The surface this nanobody covers is a largely hydrophobic face of the target's N-terminal helix, together with a nearby strand that carries acidic side chains. The target is a MIP18 family-like domain-containing protein from Nautiliaceae. All structures and binding changes described here are computed predictions, not experimental observations.

Target sequence: MDFFKIIQTIESVQHPAIATSLVNLGILQDIDFEDNTVKATFVWPFANIPIKDQLINSVKAPLENMGLNFEYDERIMDEAEREKFLELEKKYWKGGPAACGA

Starting nanobody sequence: QVQLVESGGGLVQAGGSLRLSCAASGFKTDHVIMAWFRRAPGKEREFVAAINNAGGITFYTDSVKGRFTISRDHAKNTVSLQMNSLRPEDTAVYYCAANEYDPRTGEIYYYWGQGTRVTVSA

Predicted starting complex, target first:
Amino acid sequence: MDFFKIIQTIESVQHPAIATSLVNLGILQDIDFEDNTVKATFVWPFANIPIKDQLINSVKAPLENMGLNFEYDERIMDEAEREKFLELEKKYWKGGPAACGA
Amino acid sequence: QVQLVESGGGLVQAGGSLRLSCAASGFKTDHVIMAWFRRAPGKEREFVAAINNAGGITFYTDSVKGRFTISRDHAKNTVSLQMNSLRPEDTAVYYCAANEYDPRTGEIYYYWGQGTRVTVSA
């Protein structure tokens, strides 16, 4: 019943600056459910991500609105994960201020 | 039409194993989440396990975690539930279920199989 909606909700969370999901980017991994709690791992492409709290809340808030608890661990991407993230970031960048370097 | 057909139920002693299968057909989209539910005698159906289309997200109810494994075979259009370390309280009719999302219309469809009986004796 609610588990279908839980899975759909998690898969639909998109990055605010990259036009794809946190799951596809590899930022959200190891997703599990236990006793009314969704558990996951945030896997950061770099040690200093200024929007960590925003990204965490983008998953936490919709789950809590469904009456679920959310718990998470954190780690840093390895080289292969980071390469895939950077490739997806370049491909799906939503655009921002003109960083004219061309 | 969407059809879900379960198989693999039966009688097994406590501590034993059983593998359920669900043959699925007729979905119109790739946005299908598959699940197993069960209903013990005199109780309401309860969630057991779910798997998304890609297979990367699995959920289990607490009482079966570590003992049951849900998996999906896209080549055969089947979802399976491997049930290990079975207990008498796992005795139930097990139902295959699916949720299909149509991104074009926003509609969500629910489908149920007829169920397969699992009996675990002490």
């Amino acid at each position: 019943m609610d588990f279908f909606k839980i899975i759909q909700t998690i898969e639909s969370v998109q990055h605010p600056a990259i036009a794809t999901s946190l799951v596809n980017l590899g930022i959200l991994q190891d997703i599990d459910f236990e006793d009314n709690t969704v558990k996951a791992t945030f896997v950061w492409p770099f040690a200093n991500i200024p929007i960590k709290d925003q990204l965490i809340n983008s998953v936490k808030a919709p789950l809590e609105n469904m009456g679920l608890n959310f718990e998470y661990d954190e780690r840093i991407m390895d080289e292969a994960e980071r390469e895939k993230f950077l490739e997806l970031e370049k491909k799906y960048w939503k655009g921002g201020p003109a960083a004219c370097g061309a | 039409q969407v059809q879900l057909v379960e198989s693999g139920g039966g009688l097994v002693q406590a501590g034993g194993s059983l593998r359920l299968s669900c043959a699925a057909s007729g979905f119109k989209t790739d946005h299908v989440i598959m699940a197993w539910f069960r209903r013990a005698p005199g109780k309401e159906r309860e969630f057991v396990a779910a798997i998304n289309n890609a297979g990367g997200i699995t959920f289990y109810t607490d009482s079966v975690k570590g003992r049951f494994t849900i998996s999906r075979d896209h080549a055969k259009n089947t979802v399976s539930l491997q049930m290990n370390s079975l207990r008498p309280e796992d005795t139930a009719v097990y139902y295959c279920a699916a949720n299909e999302y149509d991104p074009r219309t926003g509609e969500i469809y629910y489908y149920w199989g007829q169920g397969t009986r699992v009996t675990v004796s002490a």

Numbering is sequential along each chain and follows no antibody scheme. In the starting design, the binder's Ile33, Ala35, Phe37, Asn99 and Tyr110 gather around target Phe4, while its CDR2 reaches across both helix and strand. Each mutant is made from, and compared with, the baseline, meaning the best design so far.

The first mutant combines I33Y and N52Y, and its predicted binding is much weaker. In the baseline, Ile33 of CDR1 rests against target Phe4 and Ile7, and Asn52 of CDR2 hydrogen-bonds to target Glu11. Two aromatic rings may be too bulky so close to the helix, but the mutant cannot be placed reliably, so its contacts are unknown.

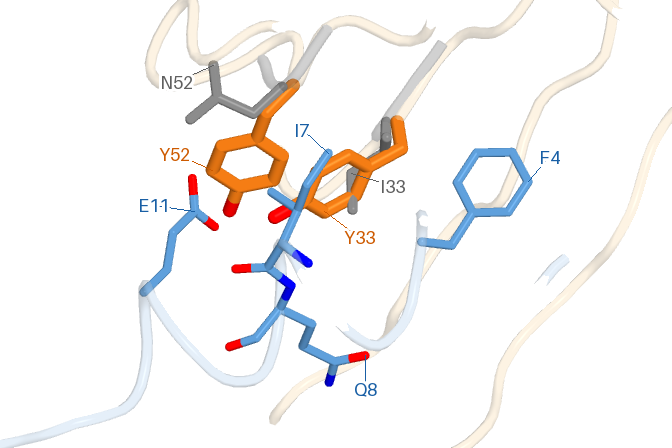
I33Y and N52Y are laid onto the baseline pose, with old side chains in gray, new ones in orange, and target Phe4, Ile7, Gln8 and Glu11 in blue. The close-ups each come from a single predicted structure, whose polar contacts are dashed; a bond that most other predictions lack is treated as absent in the text.

With A98V, in CDR3, predicted affinity is essentially unchanged. Alanine and valine both only graze target Phe4, so the two added methyl groups seem to find nothing useful to cover. The baseline keeps Ala98.

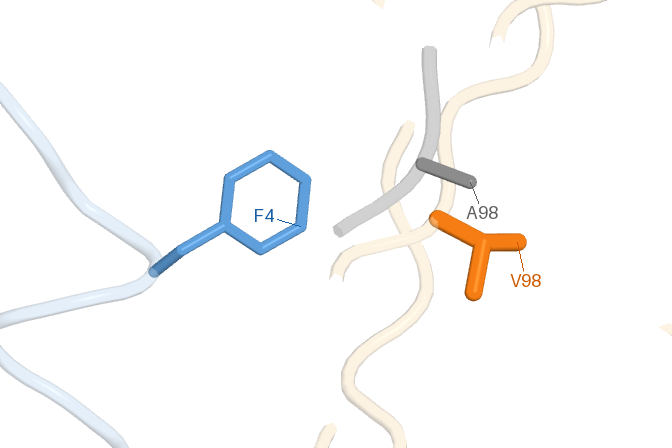
A98V is shown with target Phe4.

Pairing N52W with F59Y in CDR2 brings a large predicted loss. The binder's Phe59 normally lies between target Phe3, Ile6 and Ile7 on the helix and target Ile31, Asp32 and Phe33 alongside it. A tyrosine hydroxyl could be costly to bury there, and tryptophan may not reproduce the bond from Asn52 to target Glu11. No trustworthy pose emerges, and either mutation could be responsible.

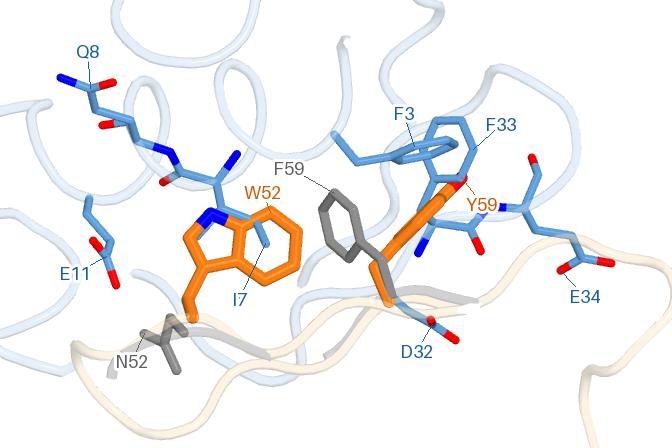
F59Y and N52W are overlaid on the baseline pose among target Phe3, Ile7, Gln8, Glu11, Asp32, Phe33 and Glu34.

The mutant carrying N52H and Y101R is a far poorer predicted binder. Tyr101, in CDR3, only brushes target Gln8, whereas Asn52 has a defined partner in target Glu11. Histidine can also donate a hydrogen bond, but its ring is larger and differently shaped than an amide. With the mutant's placement uncertain, such a mismatch remains a conjecture.

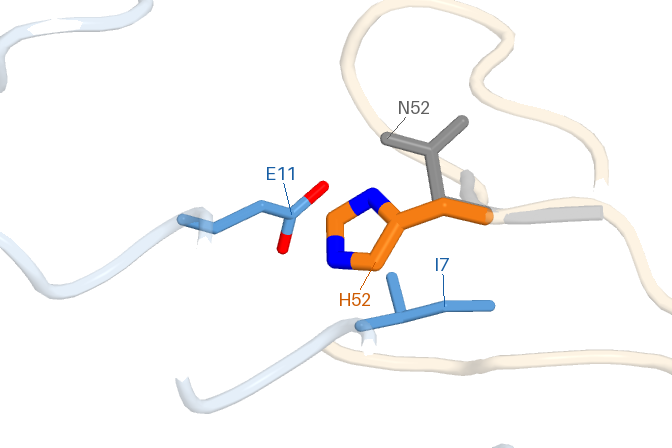
N52H is superimposed on the baseline pose beside target Ile7 and Glu11.

Two CDR3 mutations, Y101W and R104E, together leave predicted binding about the same. Tryptophan settles against target Gln8 more fully than tyrosine does, without evident benefit. Binder position 104 has no lasting target contact as either arginine or glutamate, which may be why reversing its charge is tolerated. Neither mutation is kept.

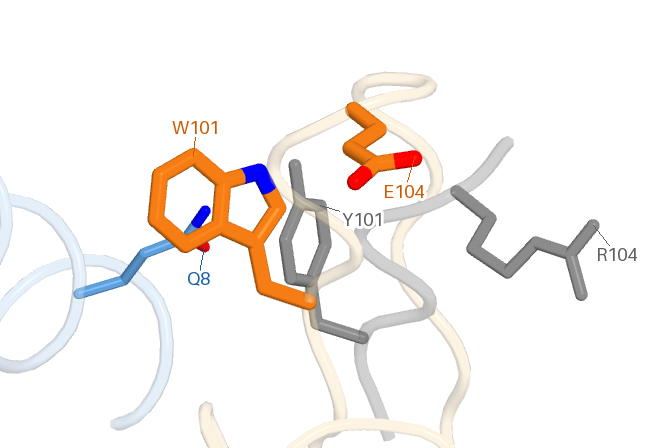
Y101W and R104E appear with target Gln8.

When N52H is combined with Y101L, predicted affinity is much lower. The model gives no dependable arrangement in which to check the bond to target Glu11. Both histidine mutants fare badly with different residues at binder position 101, a site that accepts tryptophan. Suspicion therefore falls on the replacement of Asn52, although these pairs do not isolate it.

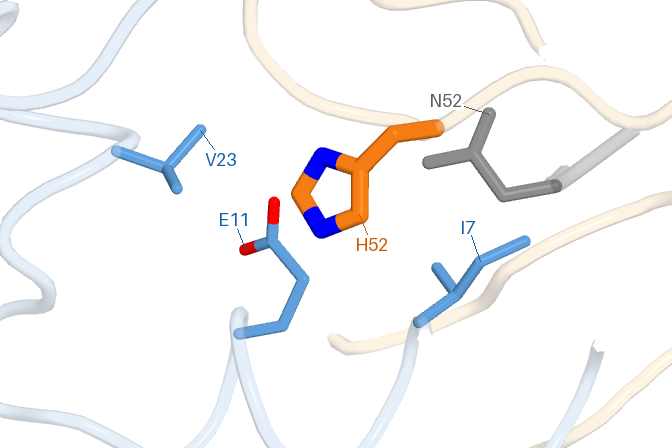
N52H is drawn with target Ile7, Glu11 and Val23.

I33L alone makes predicted binding weaker. Leucine matches isoleucine in size and hydrophobicity, but branches one carbon farther from the backbone. Its contacts cannot be assigned with confidence, yet the result suggests that fitting against target Phe4 and Ile7 depends on shape as well as on being nonpolar.

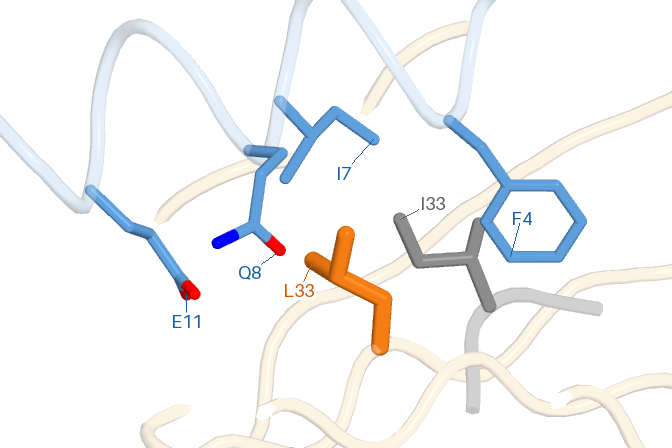
I33L is seen alongside target Phe4, Ile7, Gln8 and Glu11.

N52H together with F59I gives a large predicted loss. The pair alters both the binder's hydrogen bond donor to target Glu11 and the ring that spans helix and strand, and it yields no reliable pose. Isoleucine is hydrophobic but lacks the broad, flat face of phenylalanine. Its share of the loss is unclear, since the other N52H mutants also fall steeply.

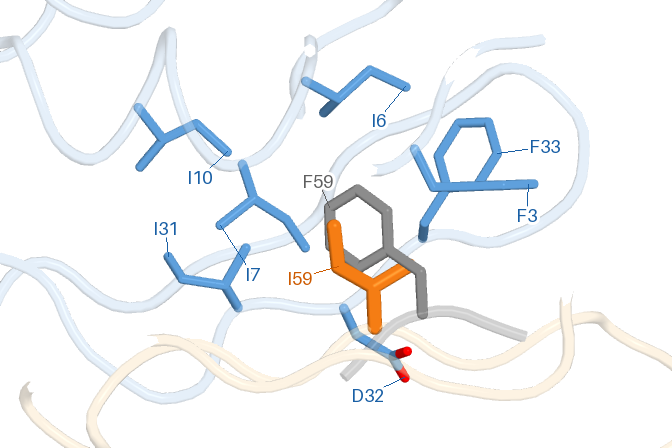
F59I is shown among target Phe3, Ile6, Ile7, Ile10, Ile31, Asp32 and Phe33.

For T58F, in CDR2, there is no appreciable predicted change. Threonine makes only glancing contact with target Ile31 and Asp32, as does phenylalanine. Neighbouring side chains in an extended chain tend to point opposite ways, so this one probably faces outward while the binder's Ile57 and Phe59 face the target. Thr58 stays.

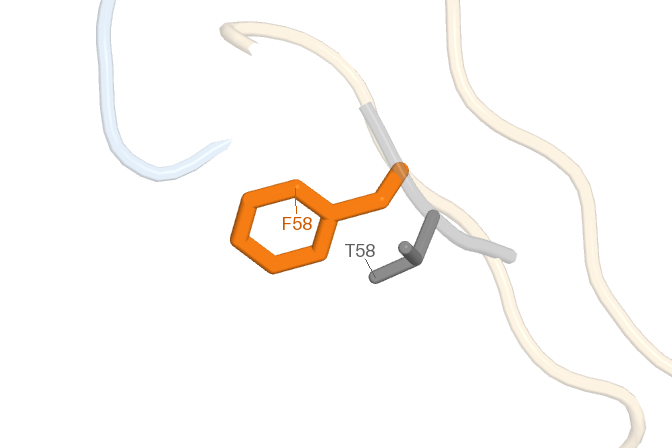
T58F is shown with no target residue near enough to draw.

Combining I33N with A98L produces a poorer predicted binder. Asparagine puts a polar amide where Ile33 meets target Phe4 and Ile7, whose side chains offer it no ordinary hydrogen bond. Leucine adds bulk at binder position 98, on the fringe of target Phe4. Either could hurt, and the modelled complex is too uncertain to tell them apart.

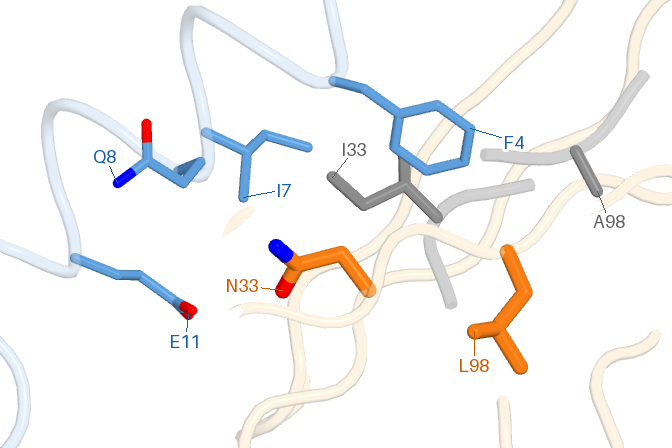
I33N and A98L appear with target Phe4, Ile7, Gln8 and Glu11.

With A35I and N52K, predicted affinity is lower. Ala35 of CDR1 already reaches target Phe4 with a single methyl group, so isoleucine may crowd that ring. Lysine could in principle form a salt bridge with target Glu11, but no convincing pose supports one. Opposite charges help most when the geometry lets them meet. The starting design remains the baseline.

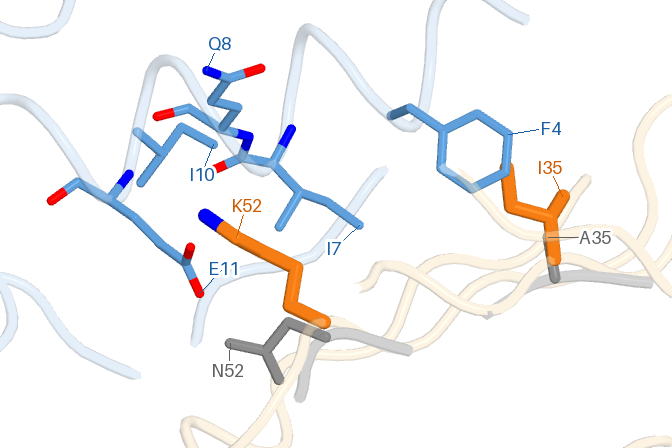
N52K and A35I are laid onto the baseline pose with target Phe4, Ile7, Gln8, Ile10 and Glu11.

I108N, in CDR3, makes predicted binding stronger. Isoleucine scarcely reaches target Gln8, whereas asparagine forms a hydrogen bond to it, and the binder's Asn99 gains a bond to the same residue. A glutamine amide can both donate and accept hydrogen bonds, so the benefit plausibly comes from giving it polar partners. This mutant becomes the baseline, and Asn108 is carried forward.

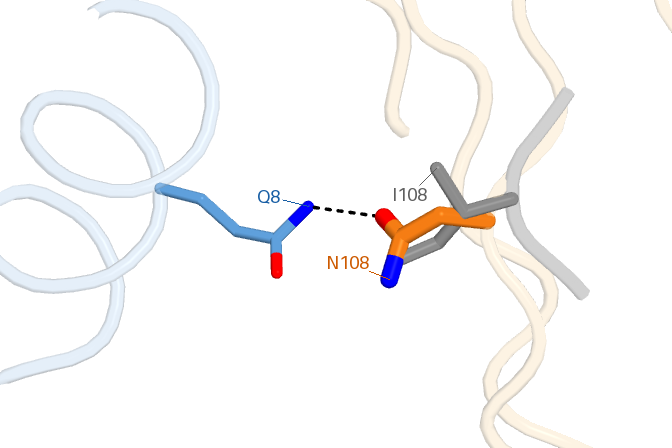
I108N is drawn beside target Gln8.

Adding A97W and A98V to this baseline results in a far poorer predicted binder. Both alanines sit at the start of CDR3, in marginal contact with target Phe4, and the mutant has no well-defined placement. Because A98V alone is neutral in the starting design, tryptophan is the likelier cause, perhaps by disturbing the base of the loop.

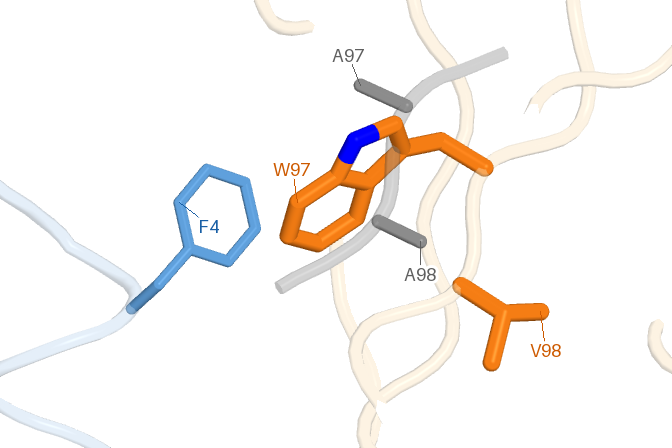
A97W and A98V are shown with target Phe4.

I57S leads to a predicted loss. In the current baseline, Ile57 of CDR2 lies against target Ile7, Ile10, Glu11, Val23 and Ile31, while serine only skims Glu11 and Val23. Other contacts shift too. The binder's Phe59 trades target Ile6 and Asp32 for Glu11, its Phe47 picks up target Phe33, and its Asp62 approaches the like charge of target Asp32. A small polar side chain probably leaves this mostly hydrophobic patch underfilled, and Ile57 is retained.

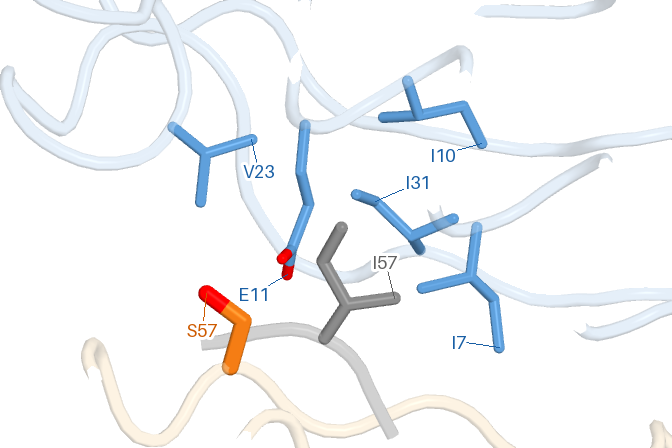
I57S appears among target Ile7, Ile10, Glu11, Val23 and Ile31.

With G56W, also in CDR2, predicted binding is weaker. Glycine hardly meets target Val23, whereas tryptophan leans on both Val23 and Asn24. These added contacts do not explain the loss, though accommodating so large a ring may carry a cost of its own. The baseline is unchanged.

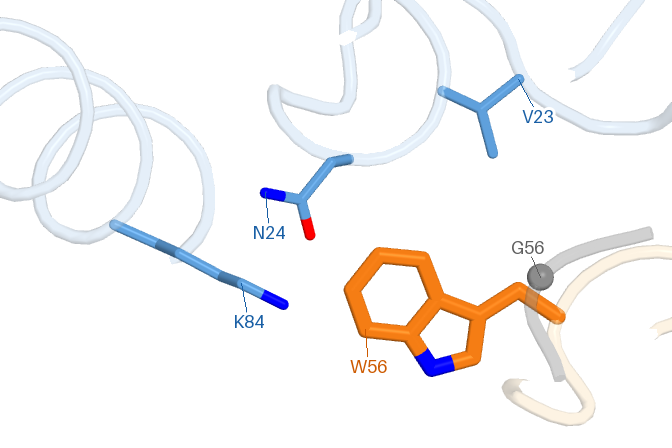
G56W is shown with target Val23, Asn24 and Lys84.

F59N leaves predicted affinity much lower. The mutation removes the ring that contacts target Phe3, Ile6, Ile7, Ile31, Asp32 and Phe33, and no credible pose remains. Here the effect belongs to binder position 59 alone. A short, polar amide presumably cannot cover the hydrophobic surface between helix and strand.

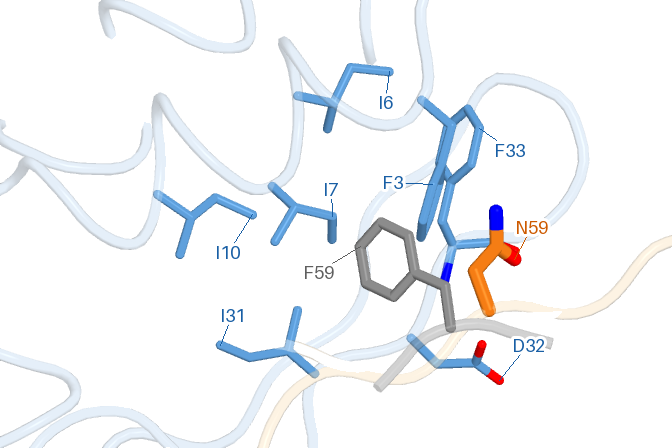
F59N is drawn among target Phe3, Ile6, Ile7, Ile10, Ile31, Asp32 and Phe33.

G56T and Y101Q together bring a large predicted gain. Threonine rests against target Val23, which glycine only grazes. Tyr101 lies against target Gln8 in this baseline, and glutamine loosens that contact, while the binder's Asn52 loses its packing against target Glu11 but keeps the hydrogen bond. A compact side chain may suit target Val23 better than tryptophan does, but neither mutation is tested alone, so the credit belongs to the pair. Both are kept.

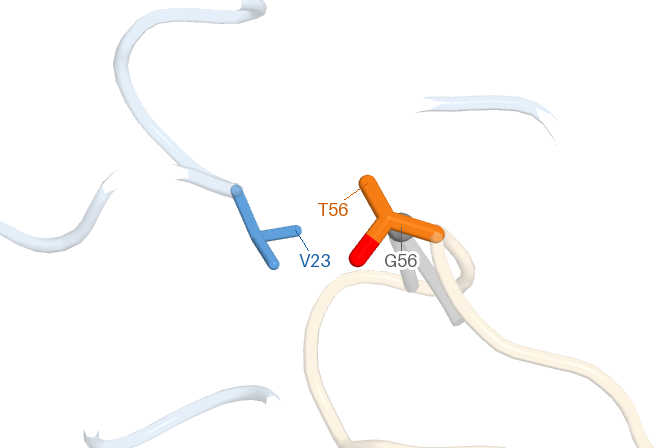
G56T is seen beside target Val23.

The best design overall thus carries G56T, Y101Q and I108N. It is a far better predicted binder than the starting nanobody, although confidence in its modelled interface is only moderate.

Final nanobody sequence: QVQLVESGGGLVQAGGSLRLSCAASGFKTDHVIMAWFRRAPGKEREFVAAINNAGTITFYTDSVKGRFTISRDHAKNTVSLQMNSLRPEDTAVYYCAANEQDPRTGENYYYWGQGTRVTVSA

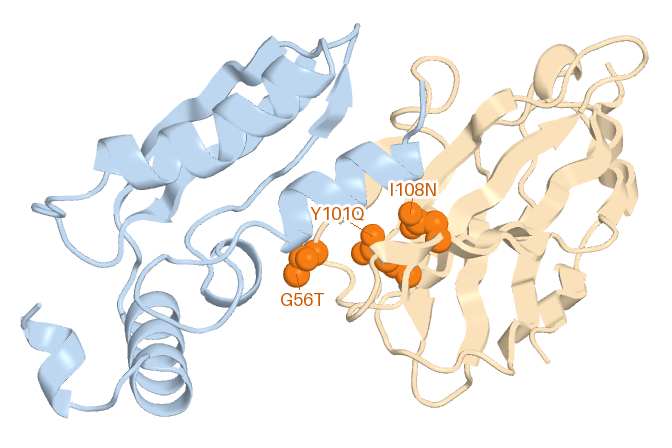
The whole final complex is shown with the target in pale blue, the binder in pale orange, and side chains that differ from the start as orange spheres.

Against this target, the predictions favor a closely fitted hydrophobic centre. The binder needs a broad nonpolar side chain at position 59, where phenylalanine spans helix and strand, with Ile57 covering target Ile7, Ile10 and Ile31 and framework Phe47 meeting target Phe3. Target Phe4 is surrounded by the binder's Ile33, Ala35, Phe37, Asn99 and Tyr110, and isoleucine is preferred at position 33 even over leucine.

Around that centre, the predictions favor matched polar partners: Asn52 for target Glu11, Asn99 and Asn108 for target Gln8, and framework Lys65, which forms a salt bridge with target Asp32 and a hydrogen bond to the backbone of target Phe33. The binder's Thr56, against target Val23, is favored in combination with Gln101.

The predictions argue against small polar residues at binder positions 57 and 59 and against tryptophan at 56. On the less direct evidence of paired mutations, they also discourage replacing Asn52 or placing a bulky ring at 97. Enlarging side chains that remain at the margin, as in T58F and A98V, offers no predicted gain.